# Designing a nanobody against ribonuclease VapC

The target is ribonuclease VapC from Rhodobacterales.

Target sequence: MIILDTNVLSALRRTERAPQVARWLAAQEDAALRITSITIGEIERGIAMQERRDPQFAADLRQWIDRTMLLFGARILPFGADEARIWGRLSARLGHDGADLMIAACALSHDAVIATRNIADFAPTGARLVDPFAAVP

Starting nanobody, numbered sequentially along the chain: QVQLVESGGGLVQPRGSLRLSCAASGFTFSYYWMSWYRQAPGKEREMVSTIGKKGSLTNYSDSVKGRFTISRDNAKNTVYLHMNSLKPEDTAVYYCNAALSPDLPWGQGTQVTVSS

Predicted starting complex, target first:
Amino acid sequence: MIILDTNVLSALRRTERAPQVARWLAAQEDAALRITSITIGEIERGIAMQERRDPQFAADLRQWIDRTMLLFGARILPFGADEARIWGRLSARLGHDGADLMIAACALSHDAVIATRNIADFAPTGARLVDPFAAVP
Amino acid sequence: QVQLVESGGGLVQPRGSLRLSCAASGFTFSYYWMSWYRQAPGKEREMVSTIGKKGSLTNYSDSVKGRFTISRDNAKNTVYLHMNSLKPEDTAVYYCNAALSPDLPWGQGTQVTVSS
Repeated sequence: MIILDTNVLSALRRTERAPQVARWLAAQEDAALRITSITIGEIERGIAMQERRDPQFAADLRQWIDRTMLLFGARILPFGADEARIWGRLSARLGHDGADLMIAACALSHDAVIATRNIADFAPTGARLVDPFAAVP
Repeated sequence: QVQLVESGGGLVQPRGSLRLSCAASGFTFSYYWMSWYRQAPGKEREMVSTIGKKGSLTNYSDSVKGRFTISRDNAKNTVYLHMNSLKPEDTAVYYCNAALSPDLPWGQGTQVTVSS
């Protein structure tokens, strides 16, 4: 099970601009790929922040997130009570409450690997990590 | 050149079946998650089915779930849509394109008409 963080998922929107990520994803089994409900929330927050600055781009992102939700379907992992307990412990230990800790809680709950560009942000959580952007040919 | 060529549409009676094909060329097909879209007269183009790059991850809109089956053959650079139990509301021009990327140009589509 591999959880794609927001940056890796966003690379799928611009496949030609991230060929190393596209190649890495092509090697993975489709059935192993997940995203979290937290990532959906992060994207919705980004869309809402763009609404006044660039309404056409916000509309394009909204279409894109709707398609992403259809594609992943049941492979969008919920943030439930088990994840919330893990998140609370991580938050207390690490001294913050950012969305990365919620994603890490999902990963720890499922014994999953996080595919992320932001290795340093996730490393303190103890989650297993891979950086698809560092796969340079 | 990058091309997507849809085929297999036609006129069919209600509860009938059709198999659509989409032939892709000019790009690395196996990198792309693919979808079938449809556009009825006076309506916006909508995604009806999507398939992952290796063909094992599939999803469907509620309107076609249980009736349509998407598949792909990466050796042939082709995406398929098997449509069963067709209804008049399935009447539309059907297109294939990337699921998550706006990189690919649209083809001409293939007309599906289900008689009422």

All structures and outcomes here are computed predictions, and none has been confirmed by experiment.

## CDR2 beside the target's R75

What does the mutation L57→E do in the nanobody's CDR2?

Result: Predicted affinity increases greatly. Leucine rests against the target's D30 and R75. Glutamate keeps both contacts, reaches A31 as well, and forms a salt bridge with R75. That charge pairing probably outweighs the loss of the binder's K54 hydrogen bond to the target's A26 backbone. This variant becomes the incumbent, the best design so far and the basis for further mutations.

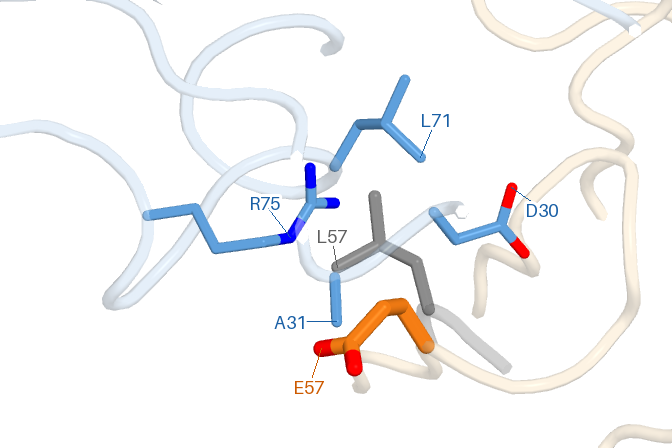
L57→E beside the target's D30, A31, L71 and R75, with the old side chain in gray, the new one in orange and target residues in blue. In every panel, a dashed line is a polar contact in that particular model; the discussion ignores those that don't recur across predictions.

How does the shorter acid of E57→D compare?

Result: It is predicted to bind far more weakly. Aspartate still pairs with the target's R75 but no longer touches D30 or A31, and the binder's K54 loses its salt bridge with the target's E29. Charge alone seems insufficient, and glutamate's extra carbon may let it pair and pack at once. E57 stays.

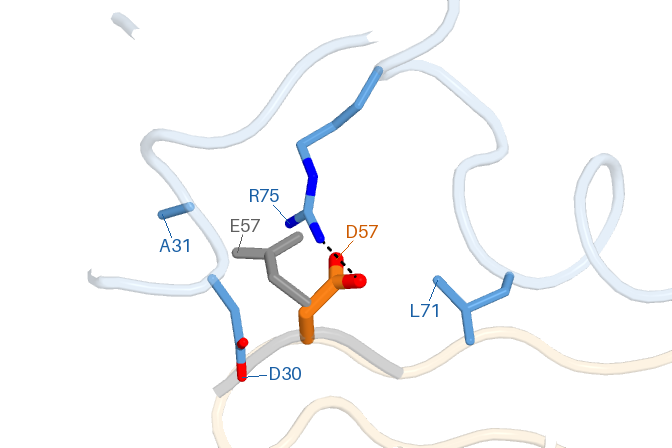
E57→D with the target's D30, A31, L71 and R75.

## CDR1 and CDR3 beside the target's T15

What happens with Y32→R in CDR1?

Result: The calculation strongly disfavors this variant. Tyrosine lies against the target's T15, which arginine only grazes, and the framework residue Y37 loses contact with the target's R67. A flexible, charged chain appears to be a poor substitute for the ring.

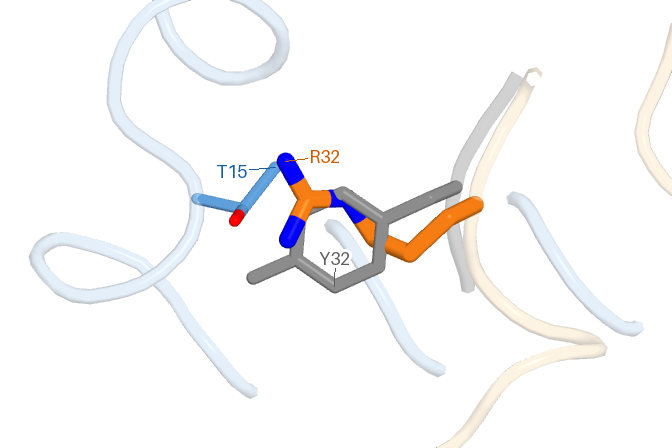
Y32→R with the target's T15.

And with the opposite charge, Y32→E?

Result: The variant is expected to be a weaker binder, though the drop is smaller than with arginine. Glutamate also makes only glancing contact with the target's T15. Since both charges fare worse, the likely shared cause is lost ring packing. Y32 stays.

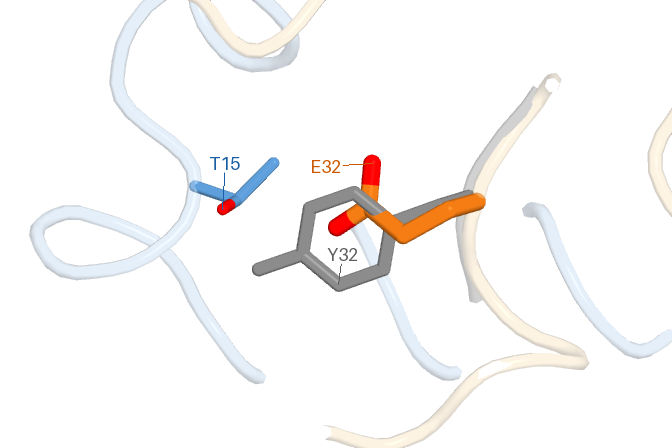
Y32→E with the target's T15.

What is the effect of D103→I in CDR3?

Result: The mutation is predicted to diminish binding sharply. In the incumbent, aspartate touches the target's R14 and E16 and hydrogen-bonds to the T15 backbone. Isoleucine removes an acid from the vicinity of the acidic E16, but it has no polar group for that bond and makes no lasting contact. The lost interactions seem to matter more than any relief from repulsion.

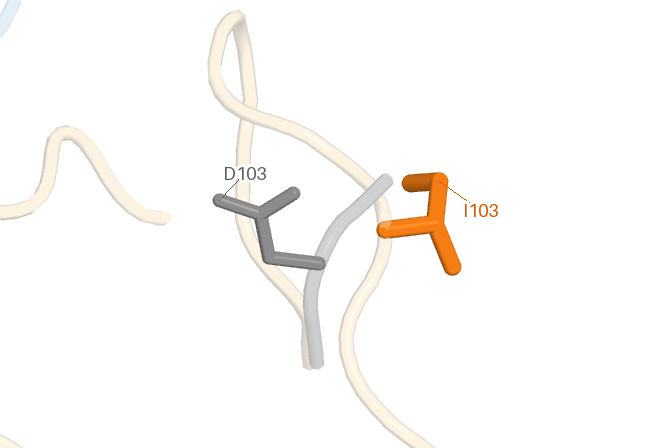
D103→I, with the old binder laid onto the new pose and no target residue near enough to draw.

## The CDR2 turn and the neighboring loops

How does G55→Q fare in CDR2?

Result: Predicted affinity decreases steeply. The glycine backbone hydrogen-bonds to the target's D30, whereas glutamine holds no consistent contact. The binder's W33 gains a hydrogen bond to D30, evidently without making up the difference. Glycine can adopt backbone angles that are costly for other residues, and this turn may depend on them.

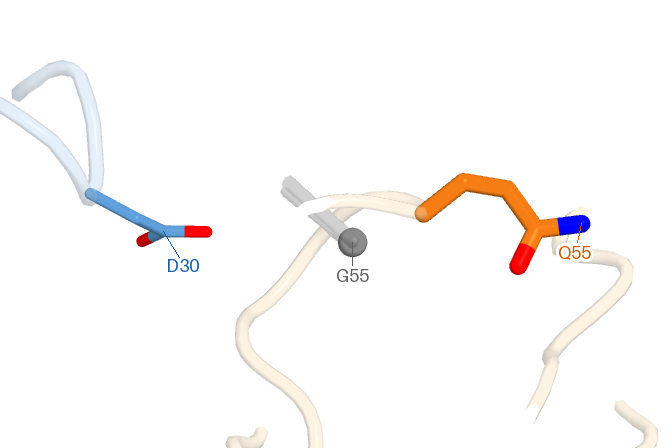
G55→Q with the target's D30.

What follows from S56→A, one position along?

Result: This variant is disfavored by the calculation. Serine bonds to the target's D30 through both its backbone and its hydroxyl. Alanine lacks the hydroxyl and loses the backbone bond too, suggesting that the side chain helps hold the turn around the target's carboxylate.

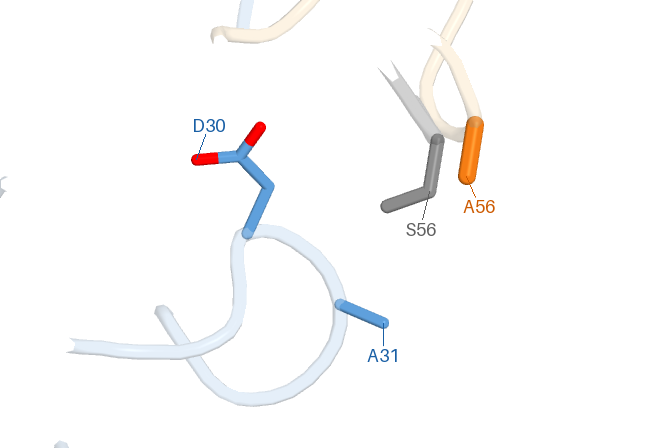
S56→A with the target's D30 and A31.

What does the amide substitution D103→N do in CDR3?

Result: The variant is expected to be a much weaker binder. Asparagine is about the size of aspartate, yet it gives up the contacts with the target's R14, T15 and E16 and merely brushes R13. The binder's P102 shifts from the target's R13 to R67. Size and polarity appear insufficient, so the carboxylate itself may position this loop.

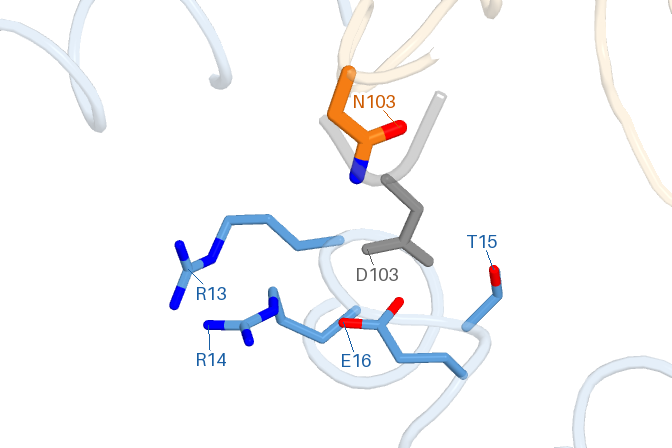
D103→N with the target's R13, R14, T15 and E16.

How does Y31→L in CDR1 compare with the incumbent?

Result: It is predicted to bind much more weakly. Tyrosine spreads across A22, R23 and A26 on a target helix, while leucine only skims A26. The binder's L100 also loses its backbone hydrogen bond to the target's W64. Leucine is hydrophobic, but probably lacks the reach and flat face needed to cover this patch.

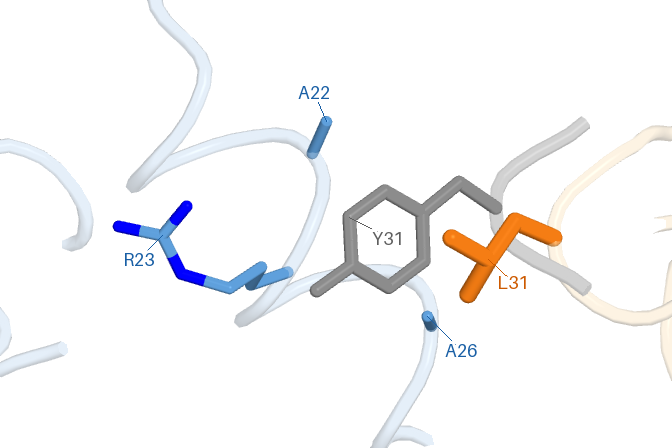
Y31→L with the target's A22, R23 and A26.

What happens when CDR3 receives D103→P?

Result: Predicted affinity falls a long way. Proline keeps none of aspartate's contacts with the target's R14, T15 and E16, although the binder's A99 gains a backbone hydrogen bond to the target's R67. As with isoleucine and asparagine, removing the carboxylate seems to release this part of the loop.

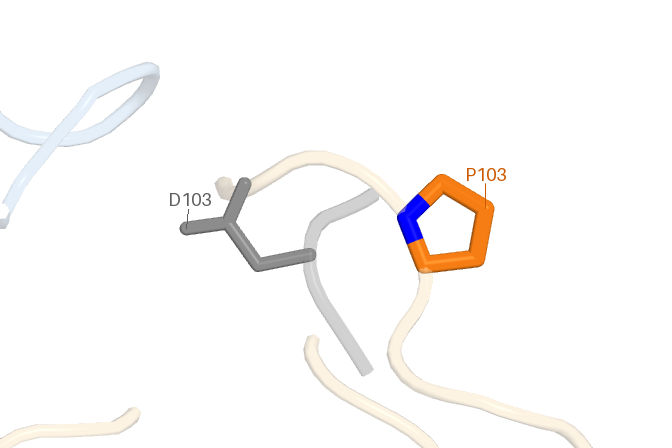
D103→P, with the old binder laid onto the new pose and no target residue within drawing range.

What about a polar side chain in CDR1, Y31→N?

Result: The calculation disfavors it by a wide margin. Like leucine, asparagine loses the target's A22 and R23 and scarcely reaches A26. Two smaller residues of different polarity give the same pattern, which points to the large aromatic ring as the useful feature. Y31 stays.

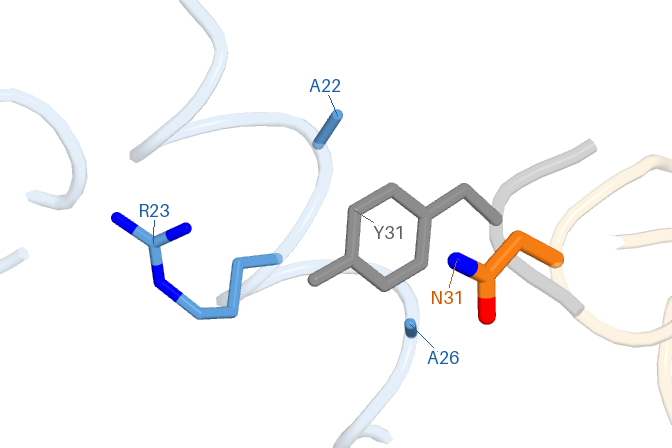
Y31→N with the target's A22, R23 and A26.

What is the outcome of G52→P in CDR2?

Result: The mutation is predicted to diminish binding greatly. Glycine has only marginal contact with the target's D30, and proline presses against both D30 and L71. However, the adjacent binder residue K53 loses its backbone hydrogen bond to D30. The rigid ring may distort the turn, costing more than the added packing returns.

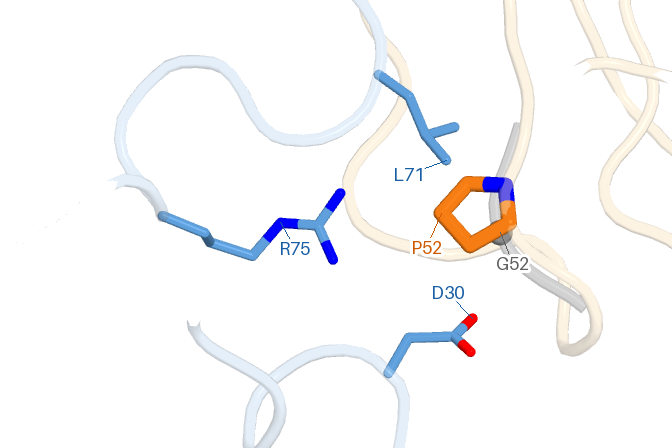
G52→P with the target's D30, L71 and R75.

How does S101→R fare in CDR3?

Result: A much weaker binder is expected. Serine sits lightly against the target's L12 through T15, and arginine makes a hydrogen bond to T15. Meanwhile, the binder's W33 loses the target's L12, and its T50 and N59 stop packing against the target's L70. The bulky side chain may shift the binder, trading several packing contacts for one polar bond.

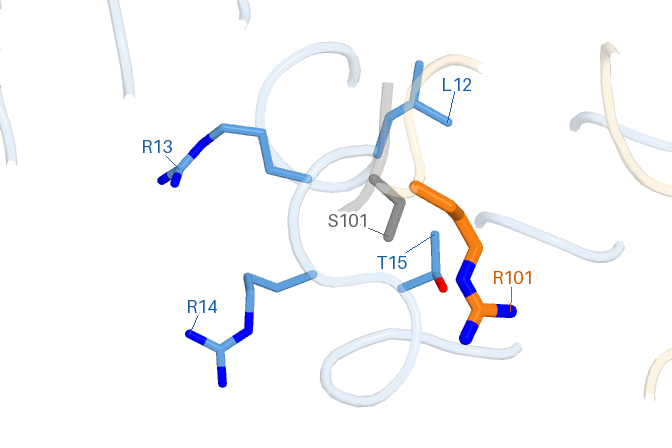
S101→R with the target's L12, R13, R14 and T15.

What does K53→M do in CDR2?

Result: The variant is predicted to bind more tightly. Lysine forms a salt bridge with the target's D30 and a hydrogen bond to the L25 backbone. Methionine gives up both, while retaining the packing against L25 and A26 and the backbone bond to D30. Elsewhere, the binder's E57 gains a backbone bond to D30 and its A99 meets the target's L71, though W33 and L100 each lose a contact.

A plausible reading is that this site mainly rewards nonpolar packing, which methionine supplies without the cost of stripping water from a charge. The variant, carrying E57 and M53, becomes the incumbent.

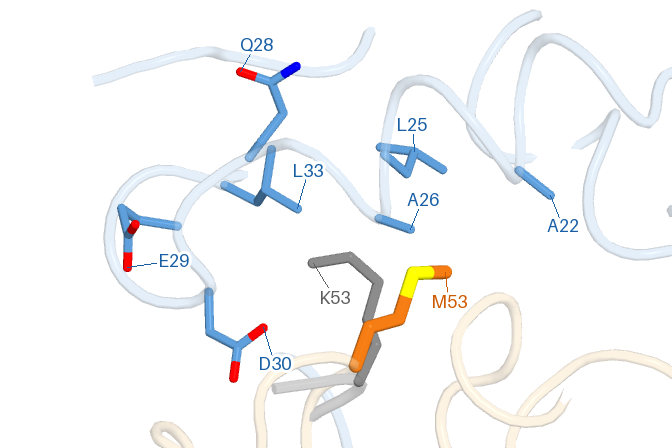
K53→M among target residues including L25, A26, D30 and L33.

## CDR3 and the flanks of the interface

What is the effect of P102→I in CDR3?

Result: This mutation is predicted to boost binding. Proline touches the target's R13. Isoleucine lies against both R13 and R14 and forms a backbone-to-backbone hydrogen bond with R13, while the neighboring binder residue D103 adds packing against R14 and T15. Replacing proline frees a backbone NH and loosens the loop, which may let it settle closer. The new incumbent carries E57, M53 and I102.

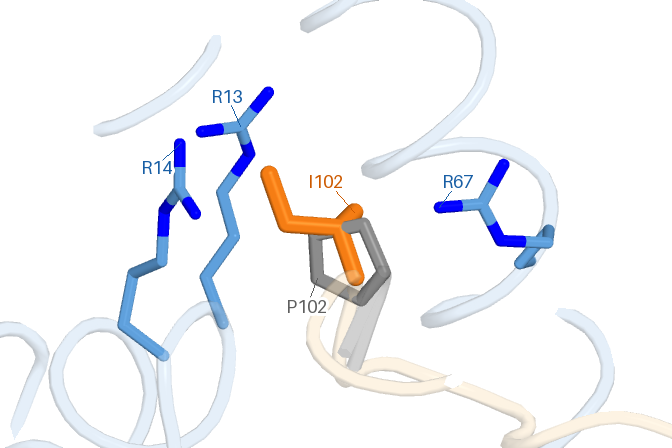
P102→I with the target's R13, R14 and R67.

With isoleucine now next door, how does D103→P compare?

Result: Predicted affinity decreases, though less than it did for the same mutation earlier. Aspartate here touches the target's R14, T15 and E16 and hydrogen-bonds to the backbone of the last two. Proline loses all of this and only brushes R67. The binder's L100 gains contacts with the target's L9 and L12, which may soften the loss. D103 stays.

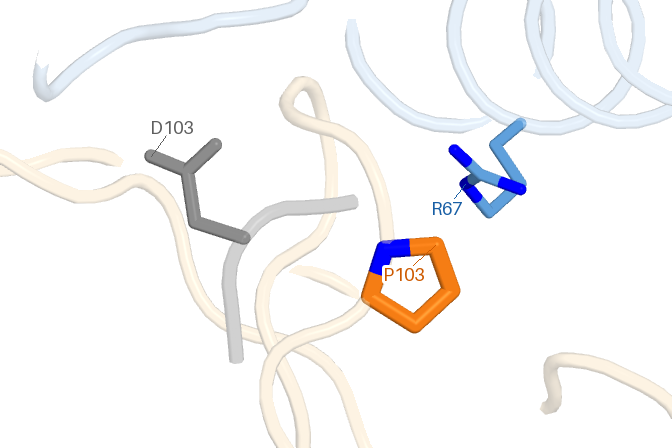
D103→P with the target's R67, the old binder laid onto the new pose.

What happens when Y32→F removes a hydroxyl from CDR1?

Result: Predicted affinity is essentially unchanged. Phenylalanine rests against the target's T15 as tyrosine does, and the binder's S101 gains hydrogen bonds to the target's L12 and T15 without a clear benefit. Taken with the arginine and glutamate variants, this suggests that the ring matters and its hydroxyl is dispensable. The incumbent keeps Y32.

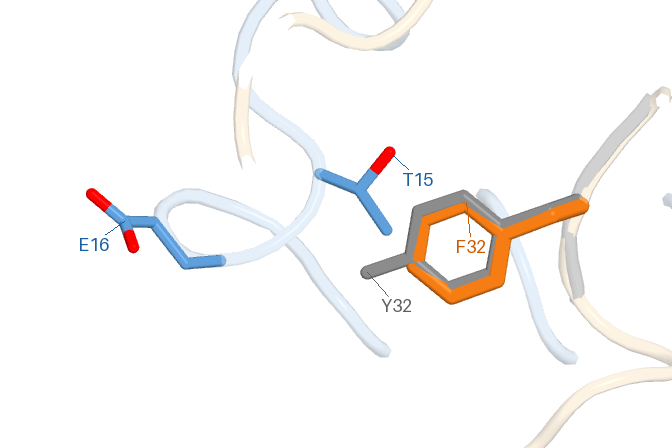
Y32→F with the target's T15 and E16.

How does N59→Y fare in CDR2?

Result: It is strongly disfavored by the calculation. Asparagine hydrogen-bonds to the backbone of the target's L70 and L71. Tyrosine contacts both leucines but makes neither bond, and the binder's W33, Y37 and T50 each lose a packing contact. Despite its hydrophobic surroundings, this spot seems to need a compact side chain that can bond to exposed backbone.

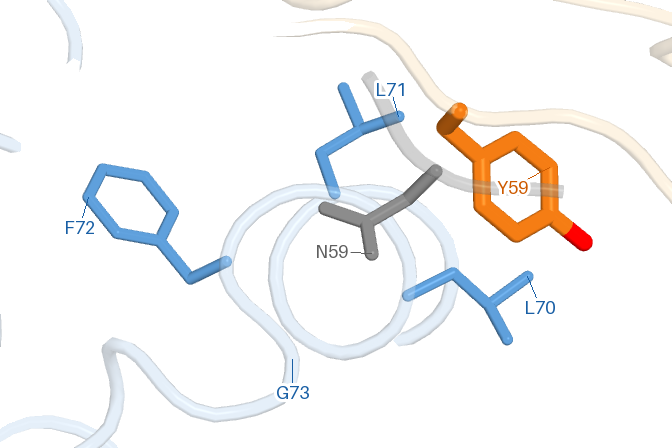
N59→Y with the target's L70, L71, F72 and G73.

## The whole interface

The best design combines L57→E, K53→M and P102→I. It is predicted to bind far more tightly than the starting nanobody, and its interface is modelled with confidence.

Final sequence: QVQLVESGGGLVQPRGSLRLSCAASGFTFSYYWMSWYRQAPGKEREMVSTIGMKGSETNYSDSVKGRFTISRDNAKNTVYLHMNSLKPEDTAVYYCNAALSIDLPWGQGTQVTVSS

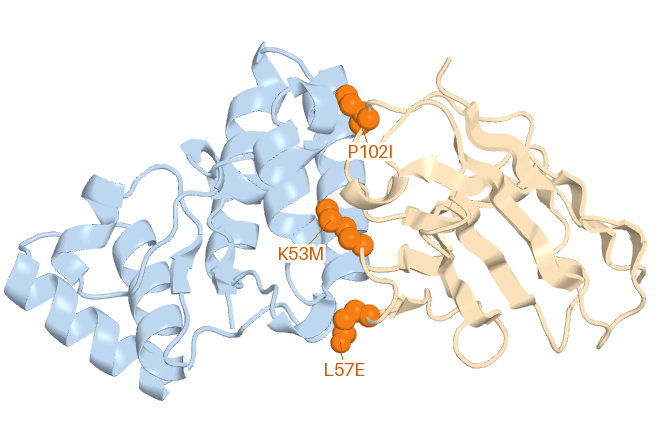
The final complex, with the target in pale blue, the binder in pale orange and the side chains that differ from the start as orange spheres.

## What this target wants from a binder

The predictions favor a CDR2 turn that surrounds the target's D30 with hydrogen bonds, from the backbone of binder residues 53 to 57 and the hydroxyl of S56. Glycine is preferred to the replacements tried at 52 and 55. Position 53 favors methionine against the target's L25 and A26, and position 57 favors glutamate, long enough to pack while pairing with the target's R75. The amide of N59 suits the target backbone at L70 and L71.

In CDR1, the predictions favor aromatic rings: tyrosine at 31 across the target's A22, R23 and A26, and tyrosine or phenylalanine at 32 against T15. In CDR3, they favor small serine at 101, isoleucine at 102 along the target's R13 and R14, and aspartate at 103, despite the nearby target E16.

The binder's W33, Y37, M47, T50 and L100 cover the largely hydrophobic patch around the target's W64, R67, L70, L71 and F72, and its K54 pairs with the target's E29. These positions are never mutated here, so their preferences remain untested.

The calculations argue against smaller side chains at binder position 31, charges at 32, proline at 52, glutamine at 55, loss of the hydroxyl at 56, a shorter acid at 57, bulky replacements at 59 or 101, and removal of the carboxylate at 103. A new contact is worth judging by what it displaces, especially hydrogen bonds that involve the backbone.